Designing a nanobody against an ANR family transcriptional regulator

The target, an ANR family transcriptional regulator from Enterobacterales: MNMLNRYSRNGQILRYQRAASLAIRFEINEQWIEANETWNYAARIAPQSRWQMFSRERAQKCKHRYKR

The starting nanobody (VHH): EVQLVESGGGLVQPGGSLRLSCAASGRTDDIIFMAWFRQAPGQEREFVAGIFWSDGSTLYADSVRGRFTNSRDNSKNTLYLQMNSLRAEDTAVYYCAAFSLSSGSGSDDFDLFAYWGQGTLVTVSS

Computed backbone of the complex, before any changes:
Amino acid sequence: MNMLNRYSRNGQILRYQRAASLAIRFEINEQWIEANETWNYAARIAPQSRWQMFSRERAQKCKHRYKR
Amino acid sequence: EVQLVESGGGLVQPGGSLRLSCAASGRTDDIIFMAWFRQAPGQEREFVAGIFWSDGSTLYADSVRGRFTNSRDNSKNTLYLQMNSLRAEDTAVYYCAAFSLSSGSGSDDFDLFAYWGQGTLVTVSS
């Protein structure tokens, strides 16, 4: 029995989408610490390398915003 | 690539209404968030309203909450902004923007949104 059955490709995409959307909400509200943390989480769960790289780039951009 | 085309701008009196449209075409399958921004002369571009494509949830800037409504038509990949109770300070060029999961930002300007329309002018004047 594959205990990861509910982590199918569609489930991975949906989890990423939720993380990315939450991070976007934090960015729009200028909650840069929360946005950075959420983008880092999105990067850890991203189902594709391109999405992981995008999320890391977003996280870094958010991190630079709260040091200003 | 994603192309965004805005329409619906125009001249309107204070208290009036307009409905803006943004038609998305191209590789739209991975768009997860679309938004309206606006820029008045001499001002920075500011967020107005956005909608998450996956669950339809909406975000509004405080200055437009209760007056503007974001909505979508998934069958036409079209984002709408219904603007009611318009005020002179709503005068701006309104831009549509899209966030796509399958495309990087693609831009050196570090904006979250890789895709922008050319804008549509809204003028609120008596």

The site is helical, with nonpolar side chains such as the target's I24, I28, W39, W51 and F54 set among polar ones such as Q17, S21, R25 and R58. Numbering runs sequentially along each chain, with no antibody scheme. All structures and outcomes here come from computational prediction of the interface, and none is measured. Each trial modifies the best design so far, the parent, beginning with a nanobody that the prediction cannot place reliably.

Trial 1. The binder with F to L at position 52 (CDR2) and L to F at position 101 (CDR3) is a weaker predicted hit than the parent. Neither molecule docks convincingly, so there are no contacts to explain the difference.

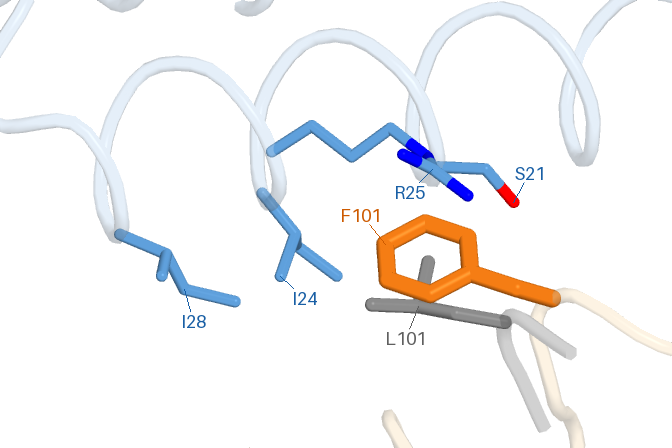
L to F at 101 near target S21, I24, R25 and I28, with the parent laid onto the variant's pose, the old side chain gray, the new one orange and target residues blue. The close-ups each come from a single predicted structure, whose polar contacts are dashed; the description keeps to bonds found in a majority of the models.

Trial 2. All told, the variant with S to N at position 54 (CDR2) is predicted to bind far more strongly, and it becomes the parent. The nanobody now has a defined pose, yet its N54 makes no consistent contact with the target. An effect on loop conformation is possible, but the contacts leave the gain unexplained.

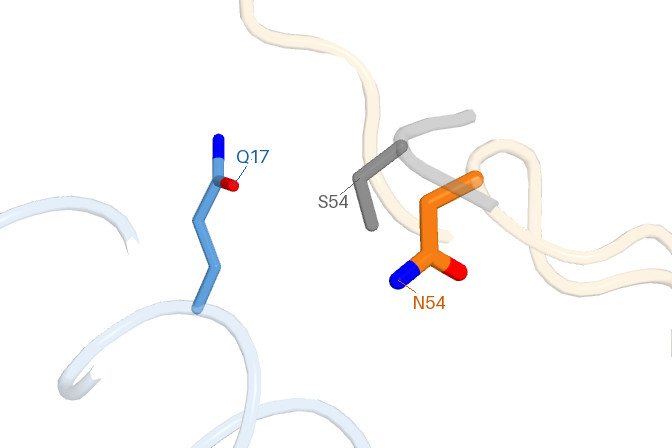
S to N at 54, with target Q17.

Trial 3. My summary of the prediction for F to H at position 52 with D to Y at position 111 (CDR3) is "much worse". In the parent, F52 lies against the target's S21, I24 and R25, while D111 only grazes its F54 and R58. The variant has no reliable pose, and either replacement could be responsible.

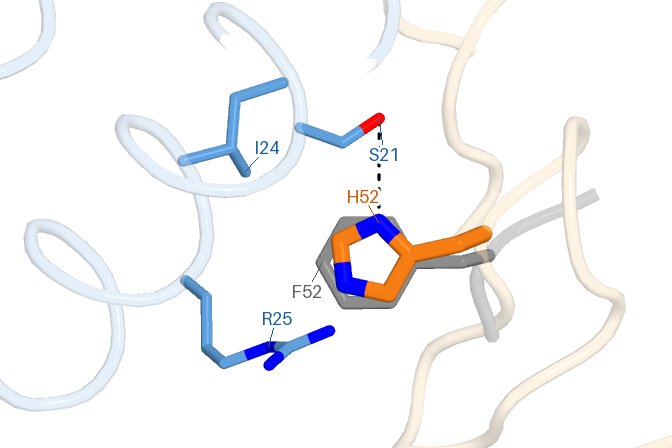
F to H at 52, with target S21, I24 and R25.

Trial 4. Benchmarked against the parent, F to M at position 52 with L to N at position 59 (CDR2) ranks far lower for predicted binding. The pose is again undefined. The binder's L59 normally rests on the target's R25 and I28, nonpolar packing that asparagine would probably supply poorly, though the change at 52 may also contribute.

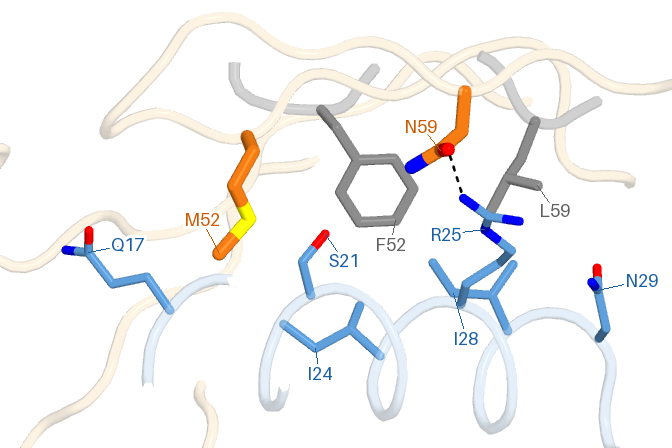
F to M at 52 and L to N at 59, with target residues including S21, I24, R25 and I28.

Trial 5. The binder with S to F at position 103 (CDR3) is a stronger predicted hit and takes over as parent. Serine has no lasting contact, whereas phenylalanine reaches the target's Y16, W51 and F54. Covering this aromatic patch with a hydrophobic ring is the likely source of the gain.

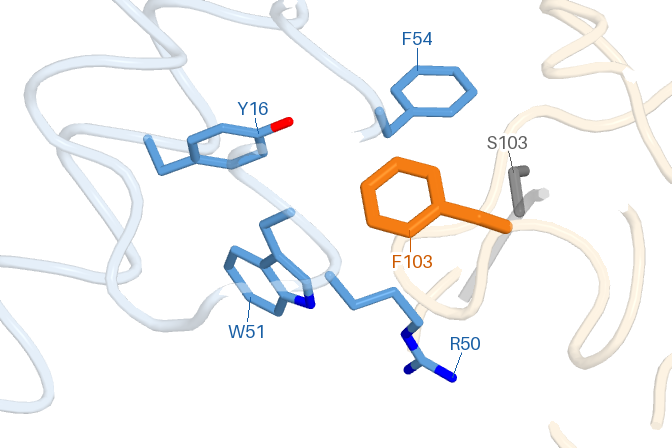
S to F at 103, with target Y16, R50, W51 and F54.

Trial 6. Overall, F to W at position 103 is predicted to weaken binding. Tryptophan holds none of phenylalanine's contacts steadily, and the binder's F99 also leaves the target's W39. I infer that the larger ring does not fit the patch.

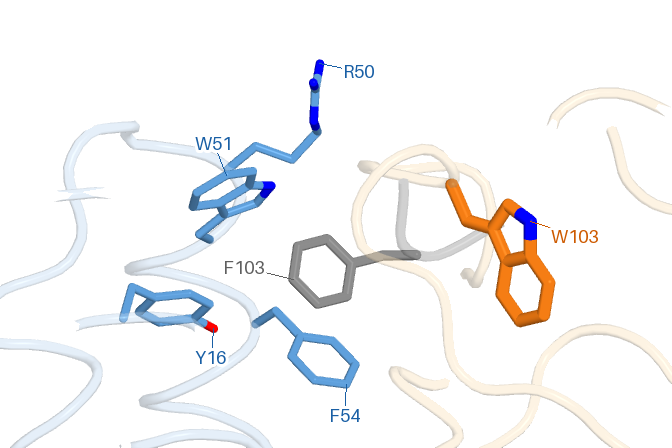
F to W at 103, with target Y16, R50, W51 and F54.

Trial 7. In a word, S to G at position 102 (CDR3) is predicted to be neutral, so the parent stays. Both residues just brush the target's R50, suggesting that the hydroxyl adds little. The binder's F33 loses its contact with target I28 at no evident cost.

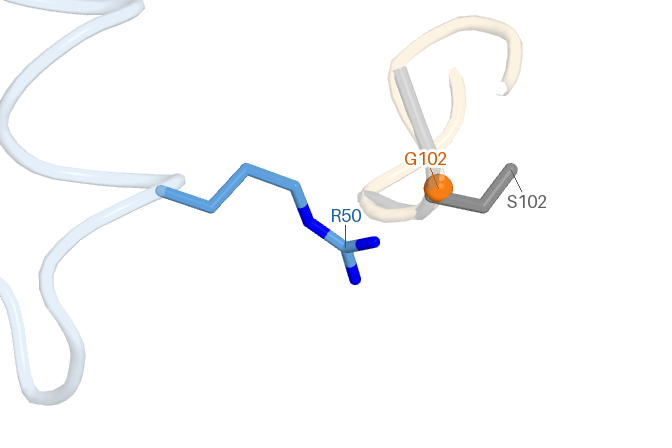
S to G at 102, with target R50.

Trial 8. Set against the parent, L to R at position 112 (CDR3) ranks far lower for predicted binding. Leucine packs against the target's E27, and although arginine could in principle pair with that acid, no dependable pose emerges. The position probably needs nonpolar packing more than a complementary charge.

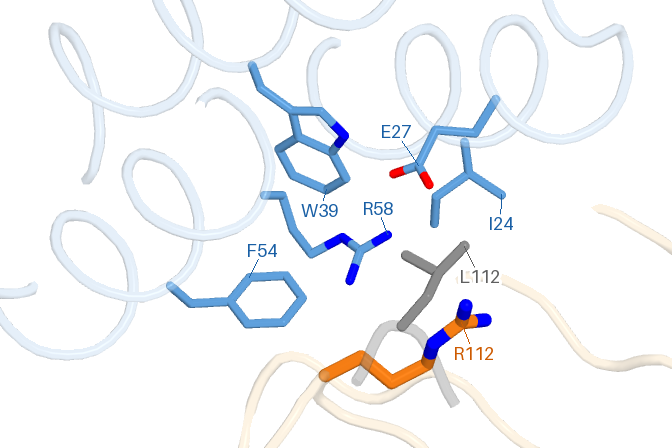
L to R at 112, with target I24, E27, W39, F54 and R58.

Trial 9. The binder with S to G at position 105 (CDR3) is a comparable predicted hit and is not kept. Either residue only skims the target's R50, so this serine too looks peripheral. Binder F33 again slips off target I28.

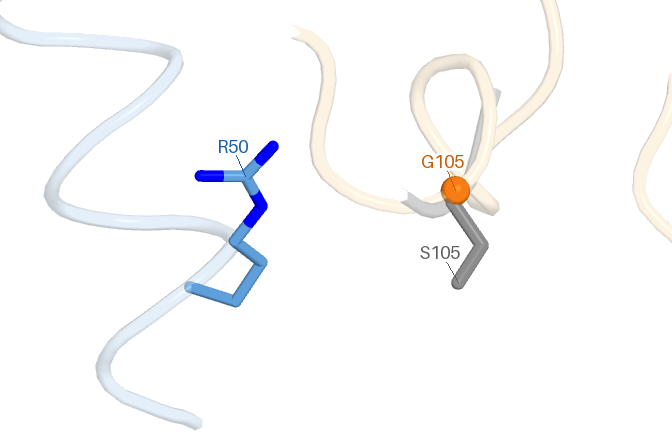
S to G at 105, with target R50.

Trial 10. Taken together, F to Y at position 52 and F to P at position 110 (CDR3) are predicted to weaken binding greatly. The parent's F110 packs against the target's M53, F54 and E57 and makes a backbone hydrogen bond to its R58. The variant cannot be placed with confidence. Proline removes the ring and constrains the backbone, a plausible cause, but the tyrosine may share the blame.

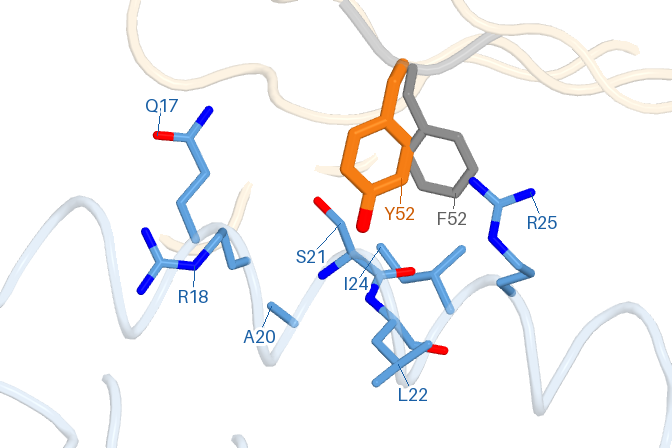
F to Y at 52, with the variant laid onto the parent's pose and target residues including S21, I24 and R25.

Trial 11. I would sum up the prediction for F to R at position 99 (CDR3) as neutral, and phenylalanine stays. Arginine keeps the packing on the target's I24 and F54, presumably through its aliphatic stem, but gives up W39. The binder's I32 gains a contact with target I24, which may compensate.

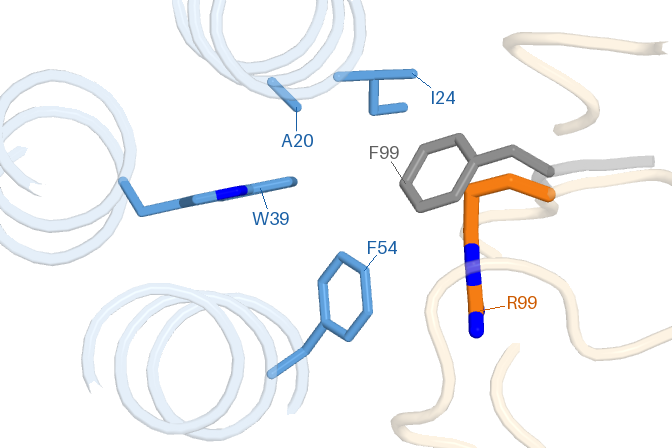
F to R at 99, with target A20, I24, W39 and F54.

Trial 12. Compared with the parent, I to V at position 32 (CDR1) with F to D at position 52 ranks higher for predicted binding, and both are carried forward. Valine sits against the target's Q17 as isoleucine does. Aspartate trades the ring's packing for a hydrogen bond to target S21, so position 52 need not be aromatic. Binder T58 also gains a backbone hydrogen bond to target R25, and binder L112 reaches target I24. The nanobody may be seating better, though neither replacement can be credited alone.

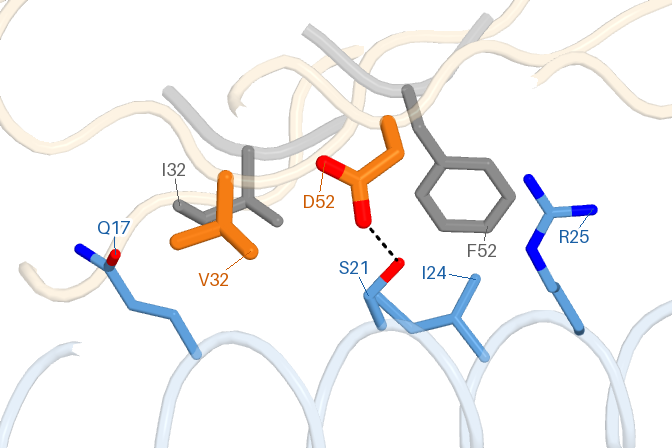
F to D at 52 and I to V at 32, with target Q17, S21, I24 and R25.

Trial 13. The binder with F to Y at position 110 is a predicted hit on a par with the parent, which is retained. Tyrosine preserves the packing on the target's M53, F54 and E57 and the backbone bond to its R58. The added hydroxyl finds no evident partner.

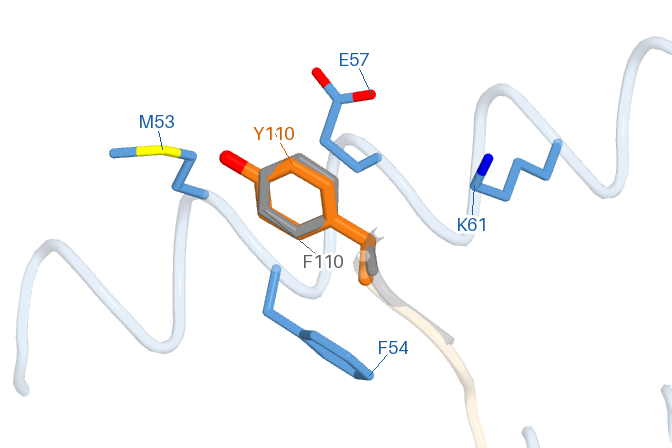
F to Y at 110, with target M53, F54, E57 and K61.

Trial 14. On balance, the variant with F to L at position 33 (CDR1) is predicted to bind more weakly. Phenylalanine covers the target's I24 and I28, while leucine only glances off S21 and I24, and binder F99 loses target W39. Since earlier variants shed the I28 and W39 contacts without penalty, looser packing on I24 may matter most.

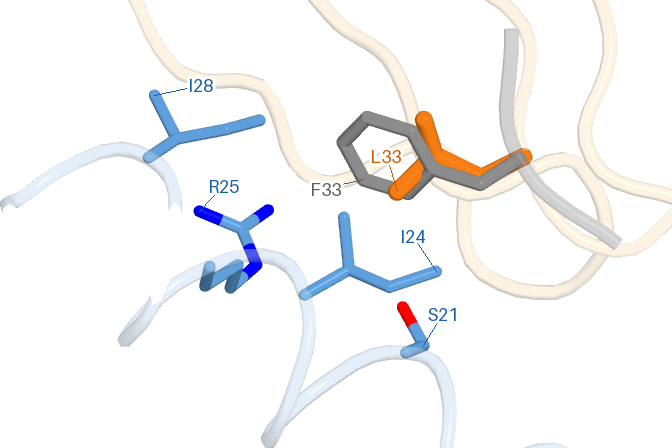
F to L at 33, with target S21, I24, R25 and I28.

Trial 15. Put briefly, F to G at position 99 with F to Y at position 113 (CDR3) is predicted to be much worse. The parent's F99 contacts the target's A20, I24, W39 and F54, whereas F113 hardly meets I24. The variant has no trustworthy pose. I suspect that glycine leaves a cavity which arginine could fill, but the two replacements are not separated.

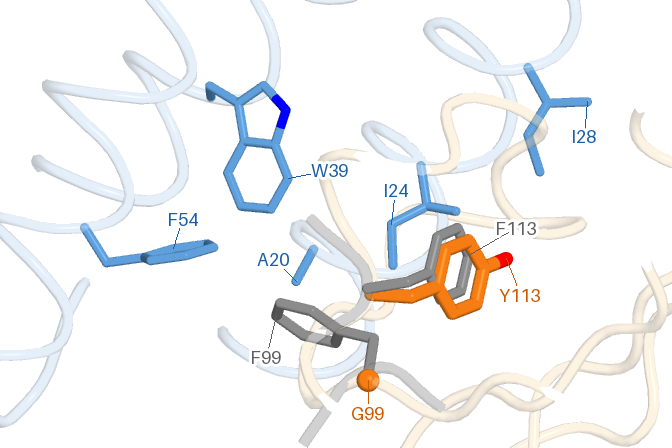
F to G at 99 and F to Y at 113, with the variant laid onto the parent's pose and target A20, I24, I28, W39 and F54.

Trial 16. Measured against the parent's prediction, T to D at position 58 (CDR2) with F to L at position 103 ranks about equally for binding, and neither is kept. Aspartate retains the hydrogen bond to the target's R25, as suits a backbone interaction. Leucine still covers the target's W51 and F54 and adds R50. Binder L101 gains a backbone hydrogen bond to W51 while binder F99 loses W39, so small effects may cancel.

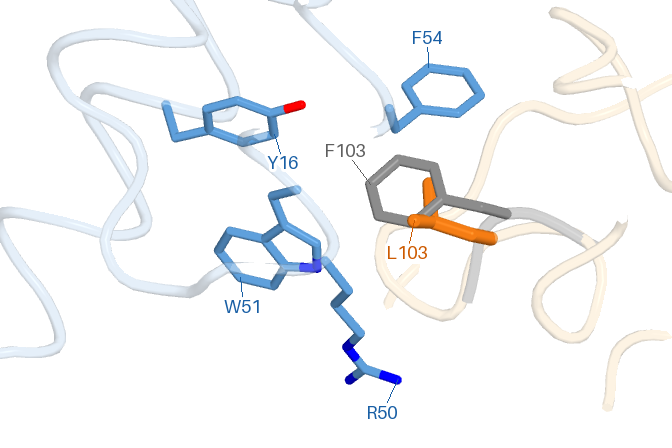
F to L at 103, with target Y16, R50, W51 and F54.

Trial 17. The binder with F to M at position 110 is a comparable predicted hit, leaving the parent in place. Methionine loses the target's M53 but keeps its F54, E57 and the backbone bond to R58, while binder F103 picks up target R50. A flexible hydrophobic chain apparently serves as well as a ring here.

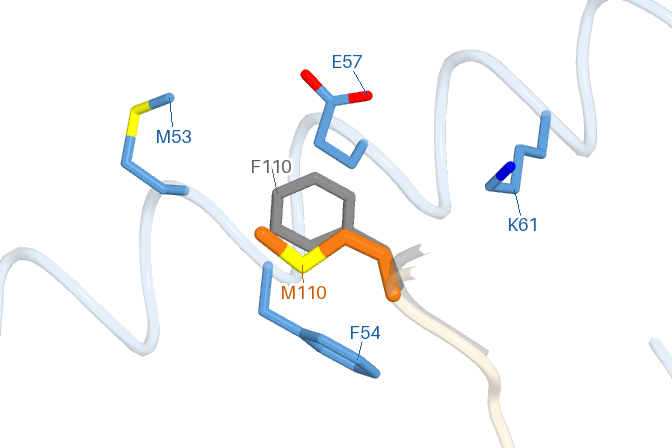
F to M at 110, with target M53, F54, E57 and K61.

The best design comes from trial 12 and carries V32, D52, N54 and F103. It has a confidently modelled interface and far better predicted binding than the start.

Its sequence is: EVQLVESGGGLVQPGGSLRLSCAASGRTDDIVFMAWFRQAPGQEREFVAGIDWNDGSTLYADSVRGRFTNSRDNSKNTLYLQMNSLRAEDTAVYYCAAFSLSFGSGSDDFDLFAYWGQGTLVTVSS

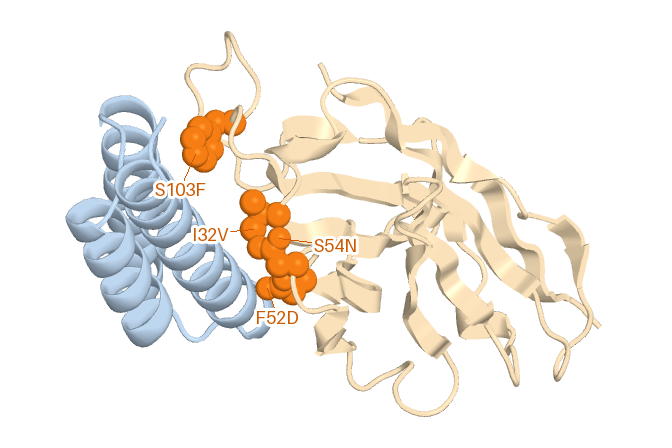
The final complex, with the target pale blue, the binder pale orange and side chains that differ from the start as orange spheres.

The predictions favor hydrophobic cover over the target's I24, I28, W39, W51 and F54, supplied by the binder's F33, framework F47, L59, F99, L101, F103 and L112. Position 33 prefers phenylalanine to leucine. Position 99 appears to need bulk, with F or R serving. Position 103 suits phenylalanine, with leucine tolerated alongside D58, and 110 accepts F, Y or M.

In CDR2 they favor short polar side chains at 52 and 54. The binder's D52, introduced with V32, hydrogen bonds to target S21, and in the final model its N54 bonds to target Q17. Binder S57 and T58 hold target R25, largely through backbone bonds. The serines at binder positions 102 and 105 can each give way to glycine.

The predictions argue against tryptophan at 103 and arginine at 112. Glycine at 99, proline at 110 and asparagine at 59 also look risky, although each is seen only alongside a second replacement.